User: The site I want to bind is a stretch of beta strands and loops, where a partner has to satisfy backbone hydrogen-bonding groups while accommodating both greasy and charged side chains. It belongs to a DUF4097 family beta strand repeat-containing protein from uncultured Acetatifactor sp.

Target: MVRVFGVEKLGNLTIKTTTGAIEITGTNAANYQLSTMGGNISLRGIASDTGISAETHNGNIDCLCVGDERDYLADYHTQSGYVDVPPMSCYQGKKPLRLRTMTGGISLRFMSQAG

Starting minibinder, 79 residues: SNYSRARVKFKYVDGSSISFEARDGKLYRLGADDSSAEEIDPSELDKDGIKILVSENGELFLSLPSEKFPSVTITEELN

Modelled complex:
Amino acid sequence: MVRVFGVEKLGNLTIKTTTGAIEITGTNAANYQLSTMGGNISLRGIASDTGISAETHNGNIDCLCVGDERDYLADYHTQSGYVDVPPMSCYQGKKPLRLRTMTGGISLRFMSQAG
Amino acid sequence: SNYSRARVKFKYVDGSSISFEARDGKLYRLGADDSSAEEIDPSELDKDGIKILVSENGELFLSLPSEKFPSVTITEELN
């Protein structure tokens, strides 16, 4: 399992595991490139400047993103699982938000900054 | 038995980099070409604002309140 917690600012954050889960909490990175094969990906209270890519094969992807969904260009896919995300009409931006699994669900929520 | 090895690479805007390996509940600093590993105490990174913790269960925890904005690459393998 790989955890990233409370990192105020990063450039590119790249995490690759085989079966290890990926958990990122309270972090601000320019870009996220996250992949596993058999782990869940959990992003809680994260912010991005340029985009997010999260991919697993057998696992769930749960994302709580700080910011406005209208800044993103969404691209999500699962072969067998649920998709619980804001309506596609909400996405009007240029920052890629790519969430992909094969067997598992995708959940995406946005939260406003606290001020 | 299941256990993991994680490698962490920090790349700074000036092109410099520093690499670590976390395994067996310990943290190592890697040489320039990964040809050597020196065990370090994670507290030695406090002056750089970097926290890399390895739990007894082999969980890698990364936290850095850094103003330098490094790019970070983490690769974990199950051995």

How does this binder meet the site?

Advisor: Every structure and outcome here comes from prediction rather than measurement. Binder strand 6, around Leu60 to Leu64, pairs with the target backbone from Met1 to Phe5. Binder strand 7, around Ser71 to Glu76, pairs with target Asn12 to Lys16. Between them, the binder's loop residues Phe69 and Pro70 lie against target Lys9 to Gly11.

User: Take each variant against the parent sequence, meaning the best binder so far. Is there any binding benefit from glycine 58 to valine with phenylalanine 61 to threonine?

Advisor: Yes, a predicted benefit, and both substitutions enter the parent sequence. Gly58 has no lasting contact, whereas Val58 forms backbone hydrogen bonds with target Met1 and Arg3. Thr61 gives up the ring's packing against target Arg3 and Phe5, only grazing the latter, and neighbouring contacts rearrange. Both new residues are beta-branched, which may favor a strand conformation, but their contributions can't be separated.

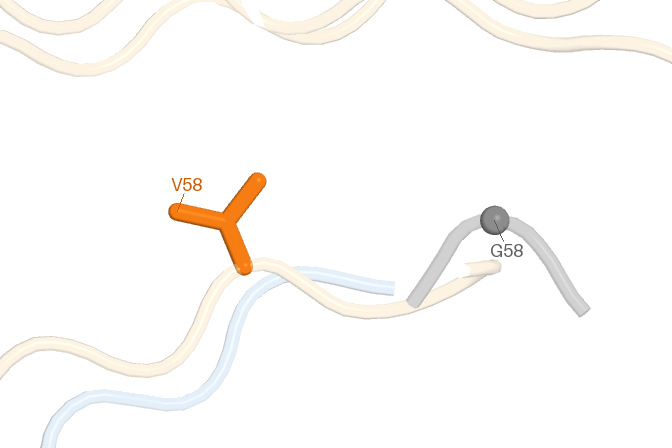
Glycine 58 to valine, with the old binder overlaid on the new pose and no target residue near enough to draw; close-ups show old side chains in gray, new ones in orange and target residues in blue. The close-ups each come from a single predicted structure, whose polar contacts are dashed; the text counts only contacts that most of the models share.

User: Assess whether phenylalanine 69 to tryptophan with proline 70 to leucine damages binding.

Advisor: It does; predicted binding suffers. Phe69 rests against target Lys9 and Leu10, while Trp69 keeps only Leu10. Leu70 adds a backbone bond to target Asn12 but loses proline's packing on target Leu10, and binder Ser71 loses its own bond to that asparagine. Removing the rigid proline may reshape the loop.

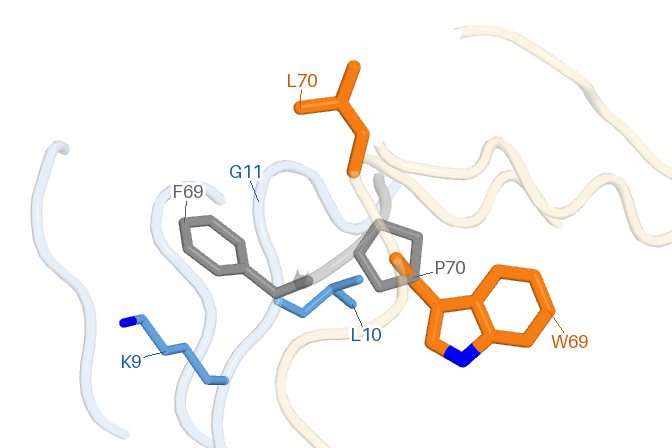
Phenylalanine 69 to tryptophan and proline 70 to leucine, beside target Lys9, Leu10 and Gly11.

User: Tighter or looser binding after asparagine 57 to tryptophan?

Advisor: Neither, really, in the prediction. This binder loop residue already touches target Met1, and the larger ring also reaches target Arg3. The added contact brings no clear gain, so Asn57 stays.

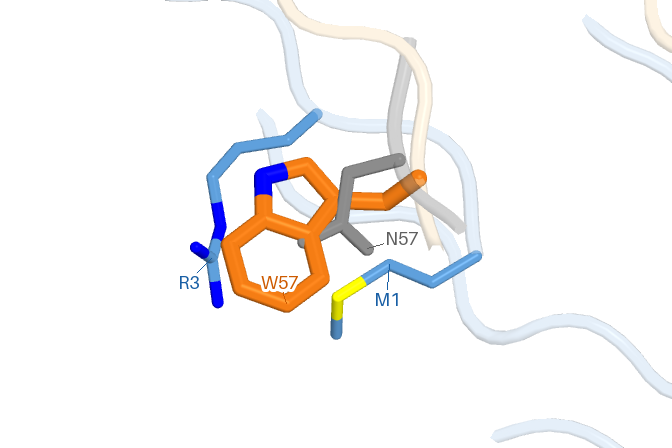
Asparagine 57 to tryptophan, beside target Met1 and Arg3.

User: Any binding benefit from proline 65 to asparagine?

Advisor: Yes, a predicted benefit, so Asn65 is carried forward. Neither residue holds a contact with the target, but the pairing along strand 6 changes. Binder Leu60 and Leu62 regain backbone bonds to target Met1 and Arg3, respectively, while binder Val58 loses its bonds to both. Proline lacks an amide hydrogen and fits strands poorly, so replacing it may let this one settle better.

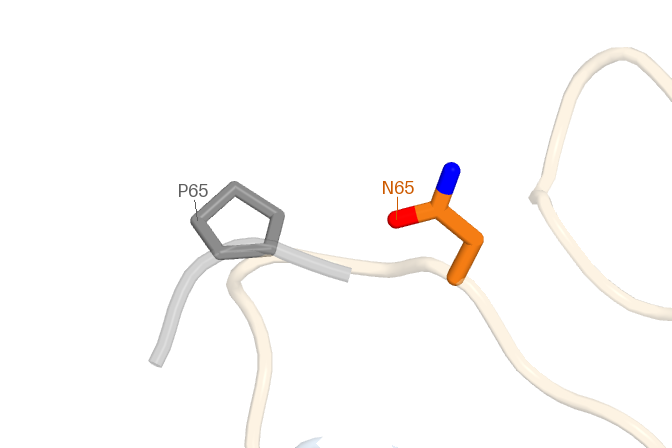
Proline 65 to asparagine, with the old binder overlaid on the new pose and no target residue near enough to draw.

User: Does glutamate 76 to asparagine damage binding?

Advisor: It does; predicted binding suffers badly. In the parent sequence, Glu76 hydrogen-bonds to the backbone of target Met1, pairs with target Lys16, and lies against target Met1, Val2 and Thr17. With asparagine, no reliable bound arrangement emerges. A shorter, neutral side chain may be unable to bridge these two target segments.

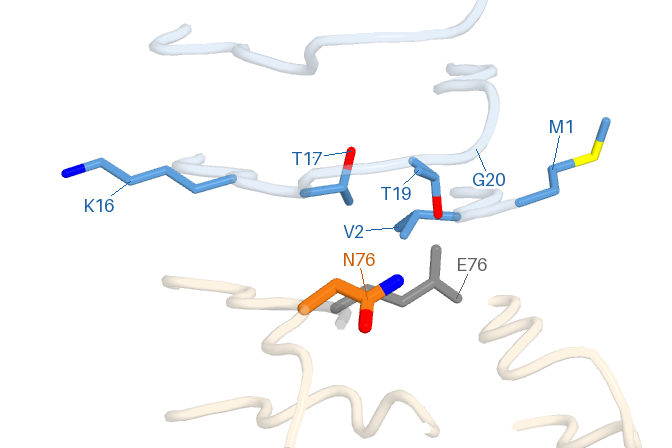
Glutamate 76 to asparagine, with target Met1, Val2, Lys16 and Thr17 among the residues shown.

User: Tighter or looser after threonine 61 to leucine with glutamate 76 to isoleucine?

Advisor: Much looser, as modelled, and the binder can't be placed with confidence. Thr61 now lies against target Arg3 and Phe5 in the parent sequence, so changing it could matter. Isoleucine also lacks the carboxylate for bonding to target Met1, a plausible cause given the previous variant.

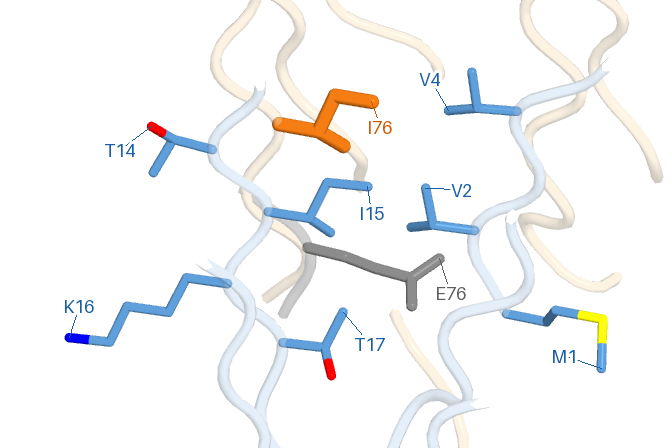
Glutamate 76 to isoleucine, overlaid on the parent's pose near target Met1, Val2, Lys16 and Thr17.

User: With Asn65 in place, is there any benefit from phenylalanine 69 to tryptophan with proline 70 to leucine?

Advisor: None. The pair is a large predicted liability. Trp69 loses the packing on target Lys9 and only brushes target Leu10 and Gly11. The backbone bond from binder position 70 moves from target Gly11 to Asn12, again suggesting a loop that sits differently.

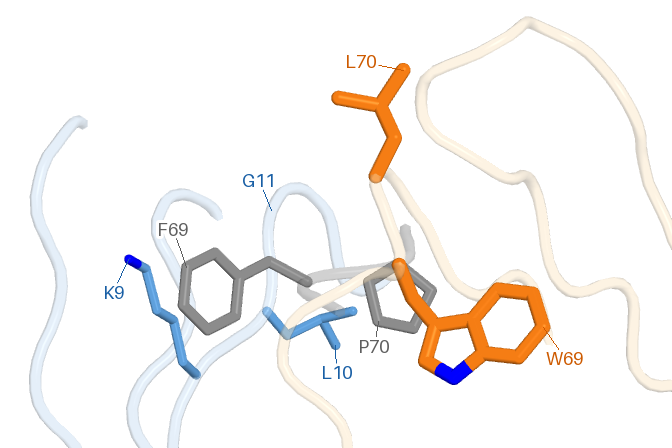
Proline 70 to leucine and phenylalanine 69 to tryptophan, with target Lys9, Leu10 and Gly11.

User: Assess whether phenylalanine 69 to glutamate with glutamate 76 to leucine damages binding.

Advisor: It does; computed binding suffers greatly. Glu69 still meets target Lys9 and adds a backbone bond to target Gly11. Leu76 preserves the packing and strand pairing but loses the hydrogen bond to target Met1, and binder Ser63 loses its bond to target Phe5. Those polar losses may matter, though so may removing the aromatic ring.

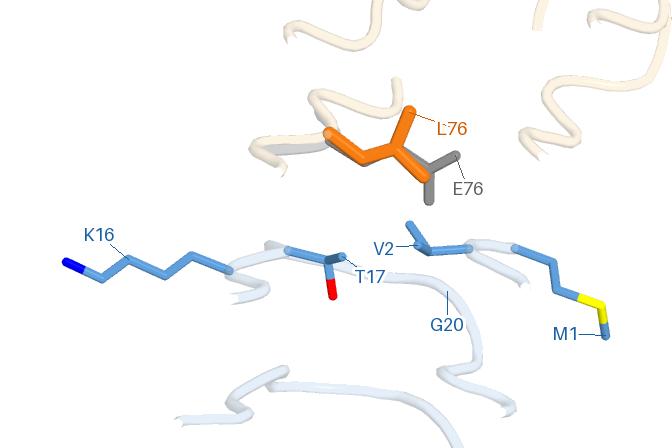
Glutamate 76 to leucine, among target Met1, Val2, Lys16, Thr17 and Gly20.

User: Tighter or looser after leucine 62 to alanine with serine 63 to aspartate?

Advisor: Looser, by prediction. Leu62 pairs with target Arg3 and Phe5 and covers target Val4, while Ser63 bonds to the backbone of target Phe5. Afterwards, Ala62 merely skims that phenylalanine, and Asp63 hardly reaches target Gly6 and Val7. Lost hydrophobic bulk and aspartate's poor fit in strands could each loosen this stretch.

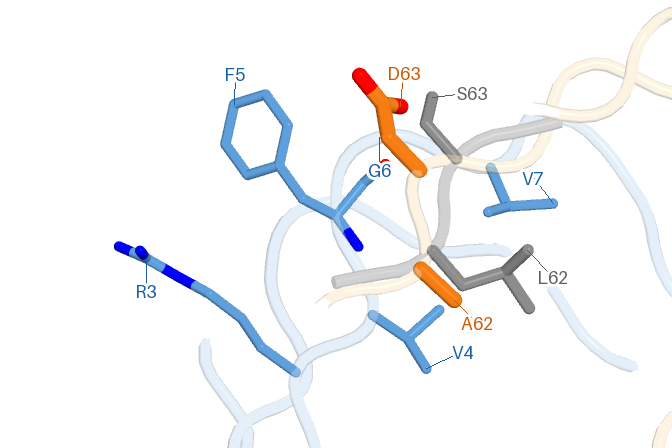
Leucine 62 to alanine and serine 63 to aspartate, along target Arg3 to Val7.

User: Any binding benefit from phenylalanine 69 to leucine alone?

Advisor: None. It's a major liability in the prediction. Leu69 touches target Leu10 and Gly11 as well as Lys9, but the binder shifts. Its Tyr3, Val8 and Phe10 come into contact, while its Leu60 loses backbone pairing with target Met1 and Arg3. A flat ring at 69 may help hold the orientation that keeps strand 6 paired.

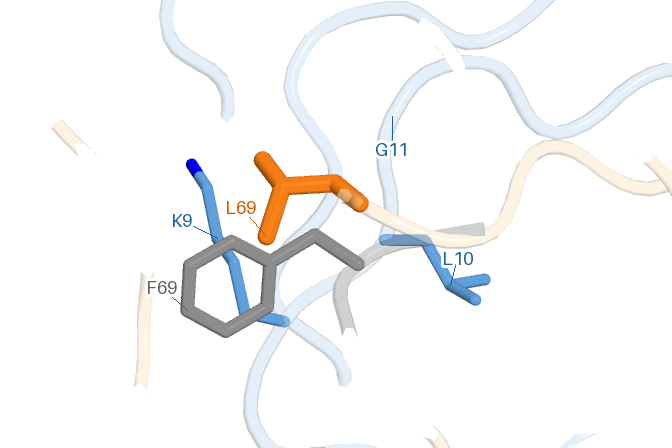
Phenylalanine 69 to leucine, beside target Lys9, Leu10 and Gly11.

User: Does valine 72 to isoleucine with leucine 78 to threonine damage binding?

Advisor: It doesn't; predicted binding is stable. Like valine, Ile72 sits against target Leu10 and Leu13 and pairs with target Asn12 and Thr14, as suits a similar beta-branched hydrophobe. Leu78 scarcely reaches target Thr19, so little is lost when Thr78 makes no lasting contact. Binder Ser63 loses its bond to target Phe5 without evident cost. Neither substitution is kept.

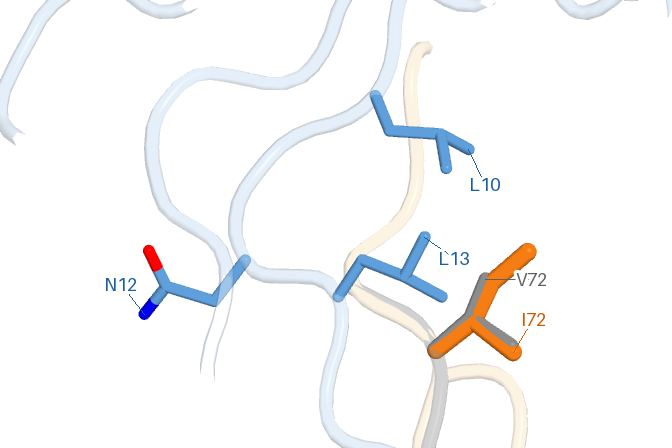
Valine 72 to isoleucine, with target Leu10, Asn12 and Leu13.

User: Tighter or looser after leucine 62 to glutamine with valine 72 to alanine?

Advisor: Far looser is the expectation, with no dependable model of the complex. Leu62 normally covers target Val4, and Val72 covers target Leu10 and Leu13. Making one polar and shrinking the other probably weakens hydrophobic packing on both binder strands at once.

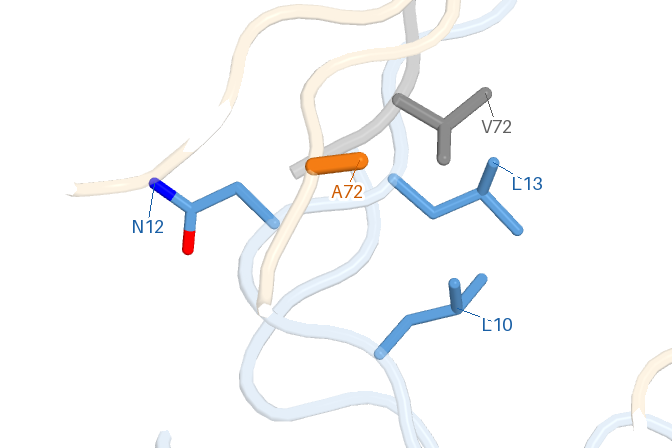
Valine 72 to alanine, overlaid on the parent's pose beside target Leu10, Asn12 and Leu13.

User: Any benefit from threonine 73 to leucine with isoleucine 74 to leucine?

Advisor: None. They're a severe predicted liability, which the local contacts don't explain. Leu73 still meets target Thr14, and Leu74 keeps both the backbone pairing and the packing against target Val2 and Ile15. Farther off, binder Phe69 leaves target Lys9, and binder Pro70 switches its bond from target Gly11 to Asn12. Losing beta-branching may alter the strand enough to disturb that loop.

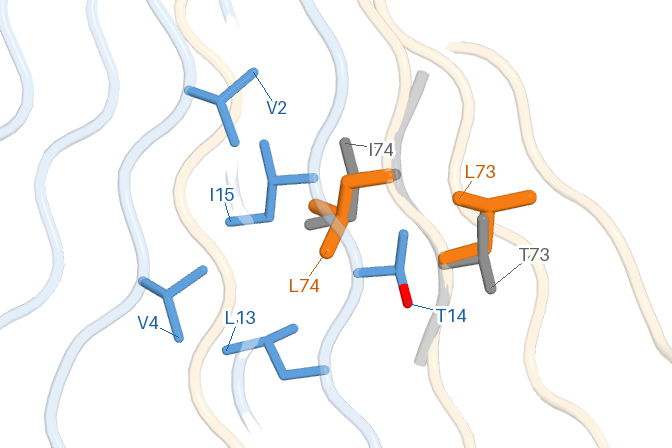
Isoleucine 74 to leucine and threonine 73 to leucine, with target Val2, Val4, Leu13, Thr14 and Ile15.

User: Assess whether serine 63 to isoleucine with isoleucine 74 to serine damages binding.

Advisor: It does; modelled binding suffers heavily, and the binder's position becomes uncertain. Ile63 has no hydroxyl to offer the backbone of target Phe5, while Ser74 is small and polar where target Val2 and Ile15 present a greasy surface. Either mismatch could contribute.

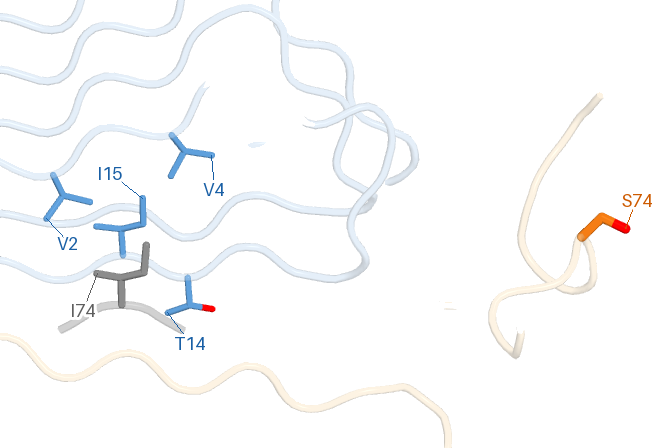
Isoleucine 74 to serine, overlaid on the parent's pose near target Val2, Val4, Thr14 and Ile15.

User: Tighter or looser after glutamate 59 to valine?

Advisor: Much looser, as predicted, with no trustworthy bound structure. Glu59 forms a salt bridge with target Arg3, which valine cannot do. Since this is a lone substitution and valine generally suits strands, the lost charge pairing is the likely cause.

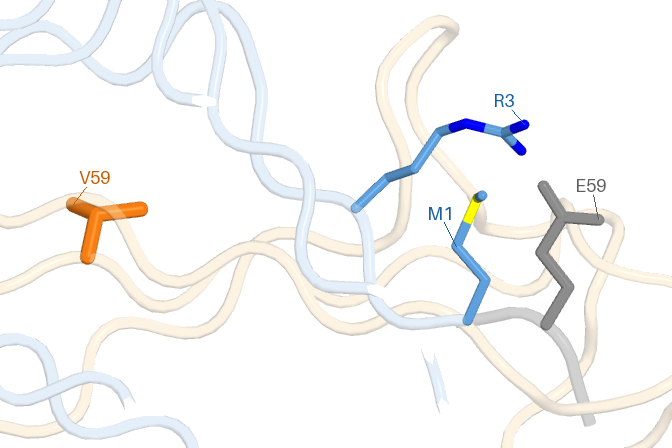
Glutamate 59 to valine, overlaid on the parent's pose beside target Met1 and Arg3.

User: Any binding benefit from phenylalanine 69 to tryptophan with threonine 75 to valine?

Advisor: Yes, a predicted benefit, and both join the parent sequence. Trp69 keeps an aromatic ring against target Lys9 and gains a backbone bond to target Gly11. Val75, like threonine, only grazes target Lys16, though it might stabilize the binder's strand. Neither earns the credit alone, but tryptophan appears to fit when binder Pro70 is retained.

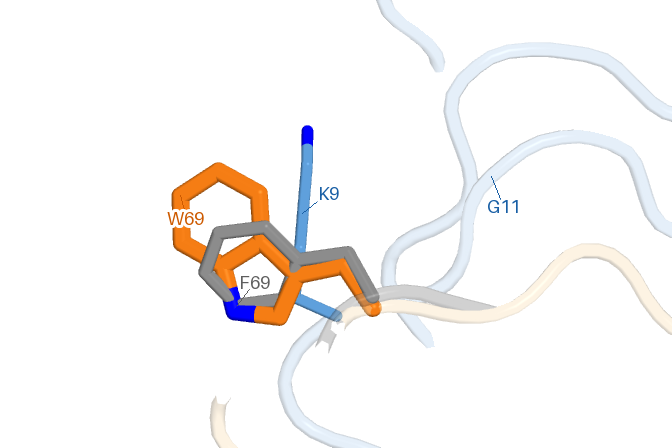
Phenylalanine 69 to tryptophan, beside target Lys9 and Gly11.

User: Does aspartate 34 to serine with proline 70 to leucine damage binding?

Advisor: It does; predicted binding suffers, and the parent sequence stands. Binder position 34 has no lasting target contact either way. Leu70 adds a backbone bond to target Asn12, but binder Ser71 loses its bond there and binder Trp69 comes off target Lys9. Every variant containing Leu70 fares worse, which suggests that proline shapes the loop, although it is never replaced alone.

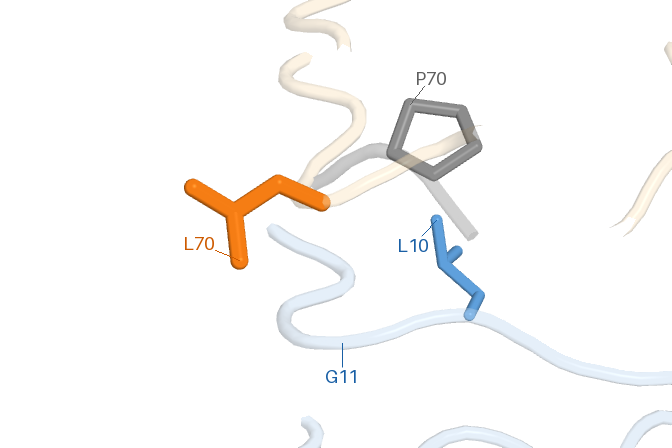
Proline 70 to leucine, beside target Leu10 and Gly11.

User: Which design is best overall?

Advisor: The one combining glycine 58 to valine, phenylalanine 61 to threonine, proline 65 to asparagine, phenylalanine 69 to tryptophan and threonine 75 to valine. Its predicted binding is far better than the starting design's, and its interface is modelled with confidence.

Final sequence: SNYSRARVKFKYVDGSSISFEARDGKLYRLGADDSSAEEIDPSELDKDGIKILVSENVELTLSLNSEKWPSVTIVEELN

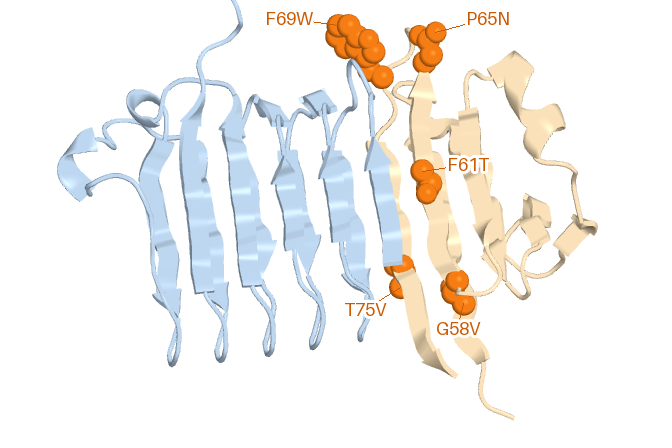
The whole final complex, with the target in pale blue, the binder in pale orange and side chains that differ from the start as orange spheres.

User: What does this target want from a binder?

Advisor: The predictions favor two strands that pair with its backbone, through binder positions 60 and 62 on one side and 72, 74 and 76 on the other. Hydrophobic binder side chains support that pairing: Leu62 against target Val4, valine or isoleucine at 72 against target Leu13, and Ile74 against target Val2 and Ile15.

They also favor glutamate at binder position 59, opposite target Arg3, and at 76, against target Val2 and Thr17. The latter's hydrogen bond to target Met1 is absent from the final model, so that bond may not be the whole explanation. The binder's connecting loop does best with an aromatic residue at 69 against target Lys9, followed by Pro70.

In the binder, the predictions argue against proline at 65, leucine at 69 or 70, and replacing either glutamate. Paired substitutions also caution against small or polar residues at 62, 72 and 74, and against losing beta-branching at 73 and 74. Extra contacts alone are a poor guide, especially when they come at the expense of strand pairing.